Designing an antibody Fv against a viral N-acetyltransferase domain-containing protein

The surface that the binder covers is made mostly of beta strands and neighbouring loops, with a mixture of acidic, basic and aromatic side chains. It belongs to an N-acetyltransferase domain-containing protein from unclassified viruses. All structures and outcomes here are computed rather than measured, with each verdict resting on the score of a modelled interface.

Target sequence: MDRPPIHRLRRESNPHRPTLQNRVYVMVGDEVASEVEFDIALCDIAWVRTYAGHADRGYATLALADAVDWLRESGQCRSVSLFMWPQYGADYQRLYGFYRRLGFRPATRTERRKVWDRRPCRLVRDL

Starting Fv: VH: EVQLQQSGAELVRPGALVKLSCKASGFTLKYHYMHWVKQRPEQGLELIGWIDADNGKTIYDPKFQDKASITADTSSNTAYLQLSSLTSEDTAVYYCARLEGRYQFYWGQGTTLTVSS VL: DIKMTQSPSSMSASLGESVTITCKASRDVFEFLSWYQQKPWKSPKTLIYYYNILEDGVPSRFSGSGSGQDYSLTISSLESDDTATYYCLQHFDDPPTFGSGTKLELK

Structure prediction before any mutation:
């Protein structure tokens, strides 16, 4: 049974280019627990990170869900994409499962084959 | 405004050990990676390695695995590069840099290290 | 590791001309490529990131292009201030790797 984490969402934009370098932070107290960087102008998630001590609390899910909501609110994107490749020792199948739970899927037969082969691939979600 | 302020030039003897510093301002180092880059006189840029300041994990280019030690002190917002068993091959400018994400790539001013017998 | 083959290693060009510098990666880097300008005794400065997005303050006569393994930096309407060494960097896969550099001199 998961208890709800105490957290606060914070949205941030580049003031000079408000549809680039868009960020969602999950805050726990004064600490950043997780963040998502994305570009509304590209309809694309740039990266997702959860910080030490905050793993497995659902914070990355919260951050990415709010980024998706923000992309939907913008009205500029029919779908959002991301490029999936594990970095810094991350597990491929765990990362894929994470994105799949948030509605991201390989959009073509070619991309589905890349997932089967554990290769770099692009995932897409309808907004 | 983001700045990476590096420590001053070093003149050291072969076989010595040196520790170079890189103080970040304008961002919280704990939430970022810090890279170290070597450039010998009139040569190209070589990545030494980087640290995830959040958890202290380091990754090194194999050429530098036995030469370099990268650390970070989040309380002082400062990253460090330690170089051991110095030789003339280590004479170079050393840069700290934040080379992560899609944007926001920043470089320190460089620290000149001269290894002279 | 992904190897970056940058060419040419050096070039000379006249004011007002256009030049193109290329980087070829040993594997697809999926547009995770940036370009830097370095003048003697100075740290590198970012020109372009994510293959074609200019850094704030960089003149529009600089442009990036490419996909997959093949990327280019084009400098149009060359000015004397463009004398520098130019580097590409891939940051798709660990470790990030630099091109060997292109030294540009104005005639």
């Amino acid at each position: 049974m998961d208890r709800p984490p105490i957290h606060r969402l914070r949205r941030e934009s580049n003031p000079h280019r408000p549809t680039l370098q868009n960020r969602v932070y999950v805050m726990v107290g004064d600490e950043v627990a997780s963040e998502v960087e994305f570009d509304i102008a590209l309809c694309d998630i740039a990266w997702v990170r959860t910080y030490a001590g905050h793993a497995d609390r659902g914070y990355a899910t919260l951050a990415l869900a709010d980024a998706v909501d923000w992309l939907r609110e913008s009205g500029q994107c029919r779908s959002v994409s991301l490029f999936m490749w594990p970095q810094y020792g991350a597990d491929y199948q765990r990362l894929y499962g994470f994105y799949r739970r948030l509605g991201f899927r390989p959009a073509t037969r070619t991309e589905r084959r890349k997932v089967w082969d554990r290769r770099p691939c692009r995932l897409v979600r309808d907004l | 405004e983001v700045q990476l302020q590096q420590s001053g030039a070093e003149l050291v003897r072969p076989g010595a050990l040196v520790k170079l510093s890189c103080k970040a301002s304008g961002f919280t180092l704990k939430y970022h990676y810090m890279h170290w880059v070597k450039q010998r006189p009139e040569q190209g840029l070589e990545l030494i390695g980087w640290i995830d300041a959040d958890n202290g994990k380091t990754i090194y280019d194999p050429k530098f695995q036995d030469k370099a030690s990268i650390t970070a002190d989040t309380s002082s917002n400062t990253a460090y590069l330690q170089l051991s068993s110095l030789t003339s091959e280590d004479t170079a400018v050393y840069y700290c840099a934040r080379l992560e994400g899609r944007y926001q790539f920043y470089w320190g001013q460089g620290t000149t290290l001269t290894v002279s017998s | 590791d992904i190897k970056m083959t940058q060419s040419p290693s050096s070039m000379s060009a006249s004011l007002g001309e256009s030049v193109t510098i290329t980087c070829k990666a040993s594997r697809d880097v999926f547009e995770f490529l940036s370009w830097y300008q370095q003048k003697p005794w100075k740290s590198p400065k970012t020109l372009i990131y994510y293959y074609n997005i200019l850094e704030d303050g960089v003149p529009s006569r600089f442009s990036g292009s490419g996909s997959g393994q093949d990327y280019s930096l084009t400098i149009s309407s060359l000015e004397s201030d463009d004398t520098a060494t130019y580097y590409c960097l891939q940051h798709f896969d660990d470790p990030p790797t630099f091109g060997s550099g292109t030294k540009l001199e104005l005639k």

Binder residues are marked heavy or light and numbered sequentially along each chain. Each trial tests a swap against the parent sequence, meaning the best design so far.

Q: The starting design has no reliable pose on the target, so its contacts are unknown. What happens in trial 1, when heavy Y33G removes an aromatic ring from CDR-H1?

A: The variant ranks lower. Glycine offers less packing surface and a looser backbone, and either could be the cost.

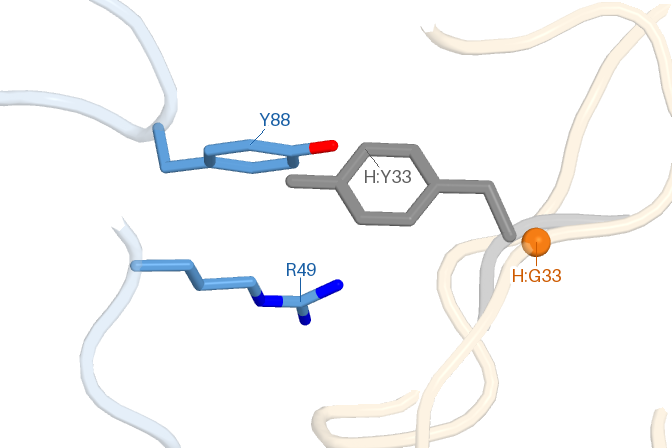
Heavy Y33G, with the old side chain in gray, the new residue in orange, and target Arg49 and Tyr88 in blue. Each close-up shows one of several predicted models, with close polar atoms joined by dashes; the text follows the consensus of the predictions, so the two can differ.

Q: Trial 2, heavy R102L, replaces a positive CDR-H3 side chain with a branched hydrophobic one. How does it fare?

A: Predicted affinity is lower. The lost charge may matter, but the pose is too uncertain to identify a partner for it.

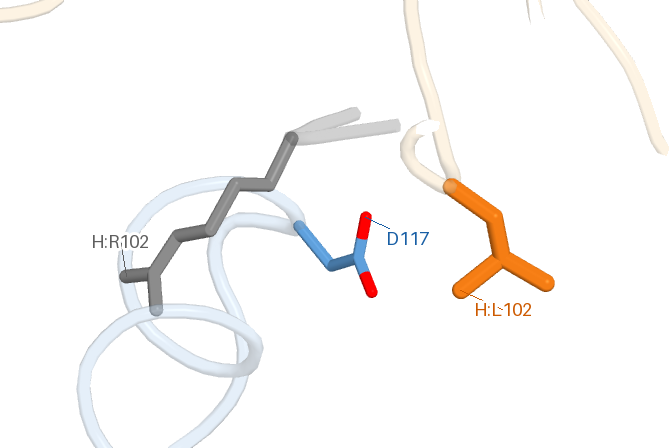
Heavy R102L and target Asp117, with the old binder laid onto the new pose.

Q: Trial 3 puts an aromatic ring at the same position, with heavy R102F. What is the result?

A: This too is inferior by the score. Two differently shaped hydrophobic residues fall short of arginine, which suggests a preference for its charge or reach.

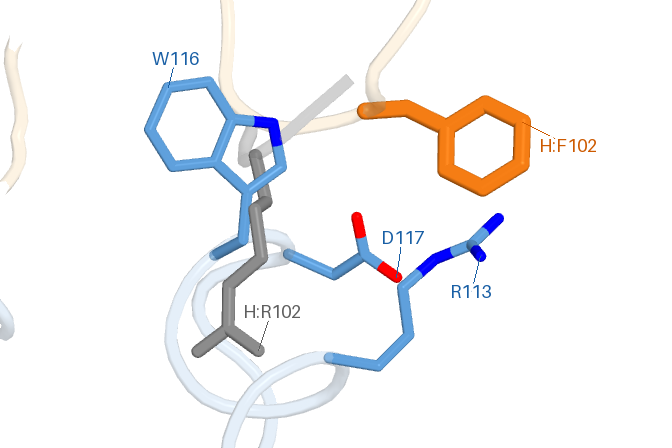
Heavy R102F and target Arg113, Trp116 and Asp117, with the old binder overlaid on the new pose.

Q: In trial 4, heavy K30S exchanges a long, positive CDR-H1 side chain for a small polar one. How does it compare?

A: It is expected to be a weaker binder. With the Fv's placement unresolved, no contact explains why.

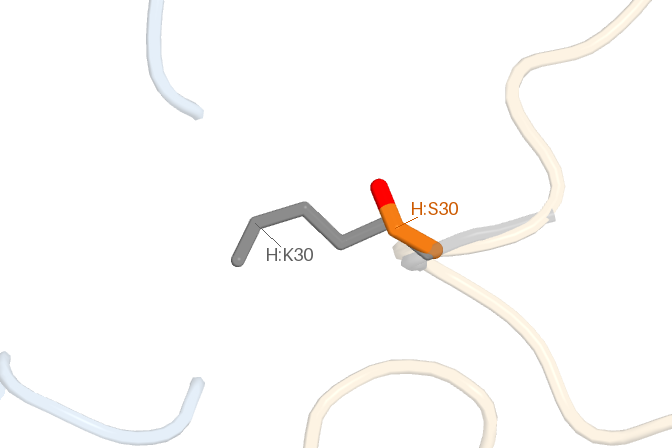
Heavy K30S, with no target residue near enough to draw.

Q: What follows when trial 5, heavy N55F, replaces a polar amide in CDR-H2 with a bulky ring?

A: The design ranks lower. The position may not suit a large nonpolar group, though there is no trustworthy pose to check this against.

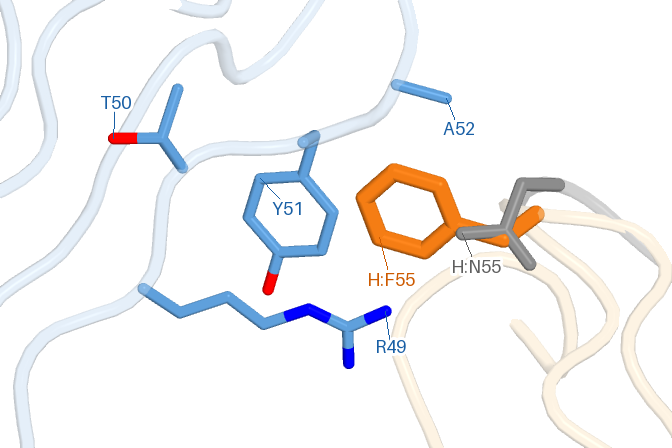
Heavy N55F with target Arg49, Thr50, Tyr51 and Ala52.

Q: Trial 6, light I53D, makes a hydrophobic CDR-L2 position acidic. What does that do?

A: It lowers predicted affinity. Lost packing or a poorly placed charge could be responsible, but the pose remains in doubt.

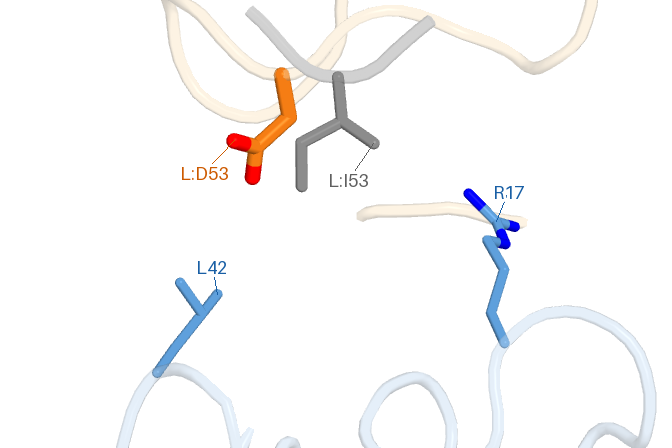
Light I53D with target Arg17 and Leu42.

Q: In trial 7, heavy H32D trades an imidazole ring in CDR-H1 for a carboxylate. Where does it rank?

A: It ranks lower, again without dependable contacts to explain the result. The starting design is still the parent sequence.

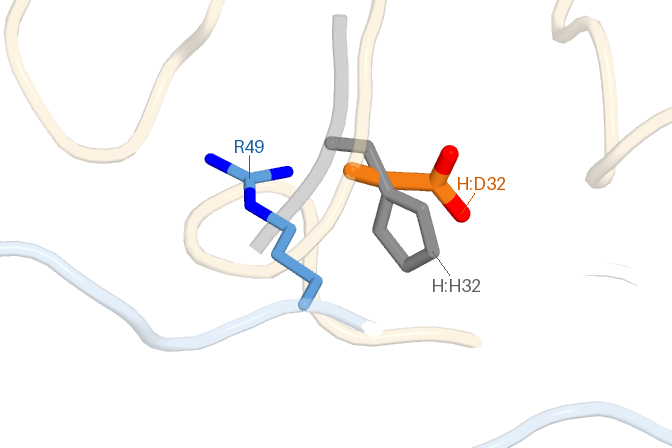
Heavy H32D with target Arg49.

Q: Trial 8, light D93G, removes an acidic CDR-L3 side chain whose contacts are unknown. How does it fare?

A: The variant is superior by the score and becomes the parent sequence. Light Gly93 makes no lasting contact with the target, so the benefit is probably indirect. Losing the charge or freeing the backbone may help neighbouring residues settle against the target.

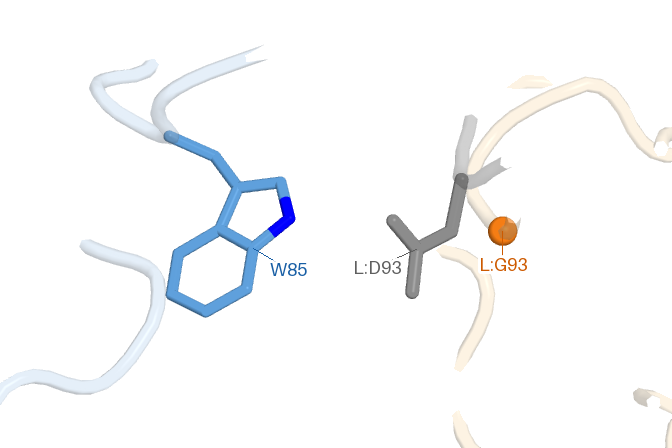
Light D93G with target Trp85.

Q: Light Phe30, in CDR-L1, rests against target Phe83 and Pro120. What happens when trial 9 adds a hydroxyl through light F30Y?

A: Predicted affinity is far higher, and the swap is carried forward. Light Tyr30 keeps both packing partners. Elsewhere, heavy Tyr103 gains contact with target Glu37, while packing is lost between heavy Tyr33 and target Arg49 and between light Phe92 and target Pro120. The hydroxyl may shift how the whole Fv sits, but the local contacts do not explain so large a gain.

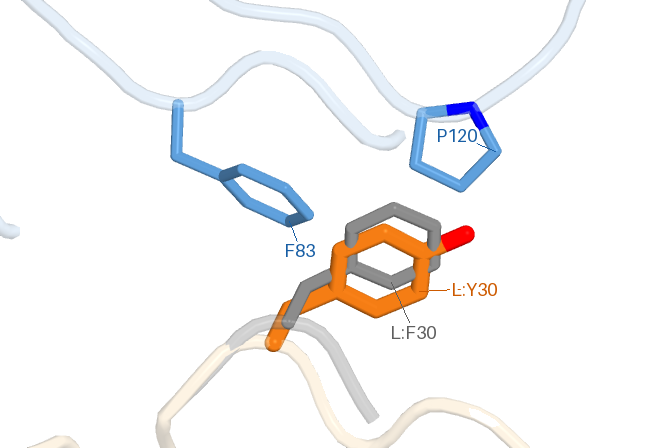
Light F30Y with target Phe83 and Pro120.

Q: Heavy Tyr103, in CDR-H3, lies against target Gln21, Glu37 and Ala46. Trial 10, heavy Y103R, exchanges its ring for a positive charge. What is the result?

A: The design is expected to be a stronger binder and becomes the parent sequence. Heavy Arg103 forms a salt bridge with target Glu37, although it also comes near the positive target Arg23. The attraction apparently outweighs both that repulsion and the loss of the ring's packing.

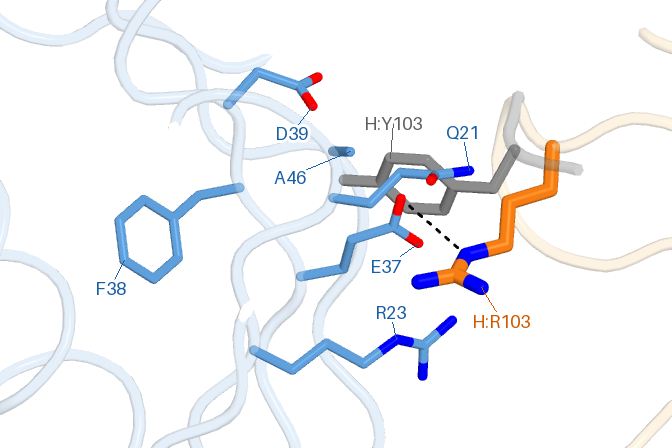
Heavy Y103R among target residues including Gln21, Arg23, Glu37 and Ala46.

Q: Heavy Leu99, at the start of CDR-H3, has no consistent contact with the target. How does removing its side chain in trial 11, heavy L99G, affect the design?

A: It ranks higher, and the swap is kept. Heavy Gly99 has no regular target partner either, and light Tyr50 loses its packing against target Leu42, so the contacts do not account for the gain. Glycine may let the loop adopt its bound shape with less strain.

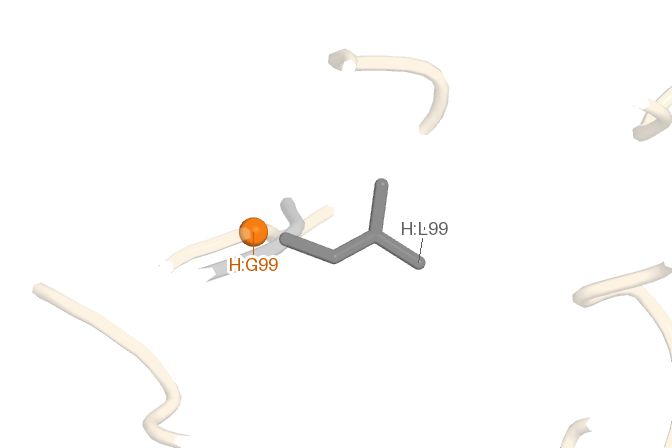
Heavy L99G, with no target residue close enough to show.

Q: Heavy Asn55, in CDR-H2, only grazes target Arg49. What does making it acidic do in trial 12, heavy N55D?

A: Predicted affinity is about the same, so the parent sequence stands. Heavy Asp55 holds no stable contact with the target, even with Arg49. Farther away, light Tyr50 regains target Leu42 and light Glu55 forms a salt bridge with target Arg17, without a clear net benefit. Placing opposite charges near each other does not ensure that they pair.

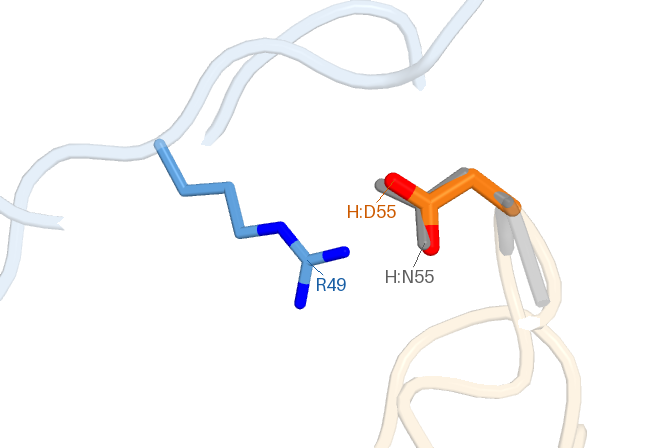
Heavy N55D with target Arg49.

Q: Light Phe32, in CDR-L1, sits against target Phe83. Trial 13 gives it a hydroxyl through light F32Y. How does that compare?

A: The two designs are roughly level by the score, and the swap is not kept. Light Tyr32 still meets target Phe83, suggesting that the ring does the work here and the hydroxyl adds little.

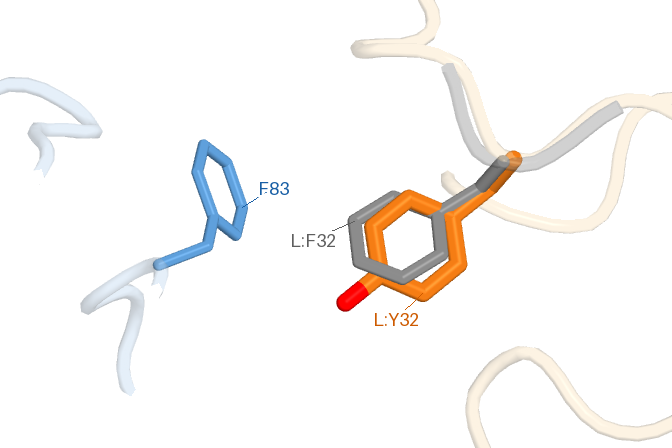
Light F32Y with target Phe83.

Q: Heavy Arg102, in CDR-H3, now forms salt bridges with target Asp39 and Asp44 and leans on target Ala46. What happens with a shorter, neutral side chain in trial 14, heavy R102N?

A: The variant is inferior by the score, so arginine stays. Heavy Asn102 loses both bridges and only brushes target Ala46. Heavy Arg103 picks up a bridge to target Asp39 and leaves target Arg23, but heavy Arg98 now approaches that same positive residue. The rearrangement seems not to repay the loss. A need for a long, positive side chain would also fit the leucine and phenylalanine results.

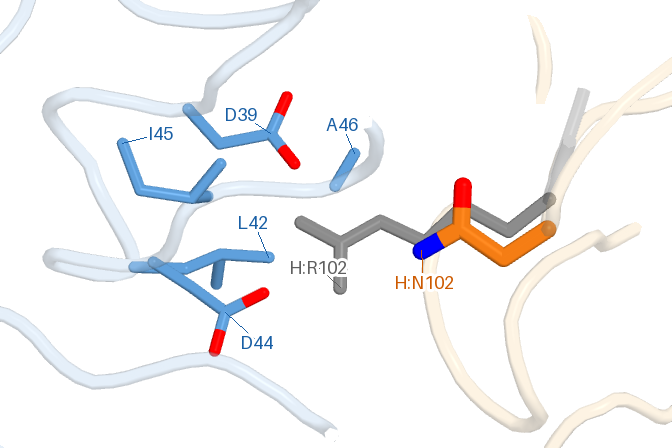
Heavy R102N with target Asp39, Leu42, Asp44, Ile45 and Ala46.

The best design overall comes from trial 11 and carries heavy L99G + Y103R and light F30Y + D93G. It ranks far higher than the start, and its interface is predicted with confidence.

Final Fv: VH: EVQLQQSGAELVRPGALVKLSCKASGFTLKYHYMHWVKQRPEQGLELIGWIDADNGKTIYDPKFQDKASITADTSSNTAYLQLSSLTSEDTAVYYCARGEGRRQFYWGQGTTLTVSS VL: DIKMTQSPSSMSASLGESVTITCKASRDVYEFLSWYQQKPWKSPKTLIYYYNILEDGVPSRFSGSGSGQDYSLTISSLESDDTATYYCLQHFGDPPTFGSGTKLELK

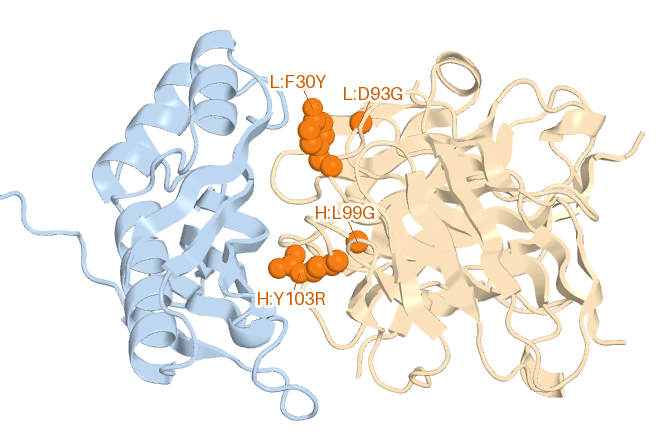
The whole final complex, with the target in pale blue, the binder in pale orange and the swapped positions as orange spheres.

On this target, the predictions favor long, positive CDR-H3 side chains facing the acidic strands. In the final model, heavy Arg102 pairs with target Asp39 and Asp44, and heavy Arg103 with target Glu35 and Glu37. Beside them, heavy Glu100 lies against target Trp47, and heavy Gln104 hydrogen-bonds to target Gln21. The charges are reversed in CDR-H2, where heavy Asp52 and Asp54, neither tested by a swap, pair with target Arg49.

Aromatic rings supply much of the modelled packing. Light Tyr30, Phe32 and Phe92 gather around target Phe83, with tyrosine strongly preferred to phenylalanine at light position 30 and either acceptable at light position 32. Heavy Tyr31 meets target Val32 and Tyr51, heavy Tyr33 meets target Trp47 and Tyr88, and heavy Trp50 also covers target Tyr88. Light Leu54 and Asp56 add contacts with target Arg17.

The predictions also favor glycine at heavy position 99 and light position 93, probably for indirect reasons. They disfavor hydrophobic or short neutral replacements for heavy Arg102. On the less certain evidence of the starting design, they also argue against glycine at heavy position 33, serine at heavy position 30, phenylalanine at heavy position 55, and aspartate at heavy position 32 or light position 53.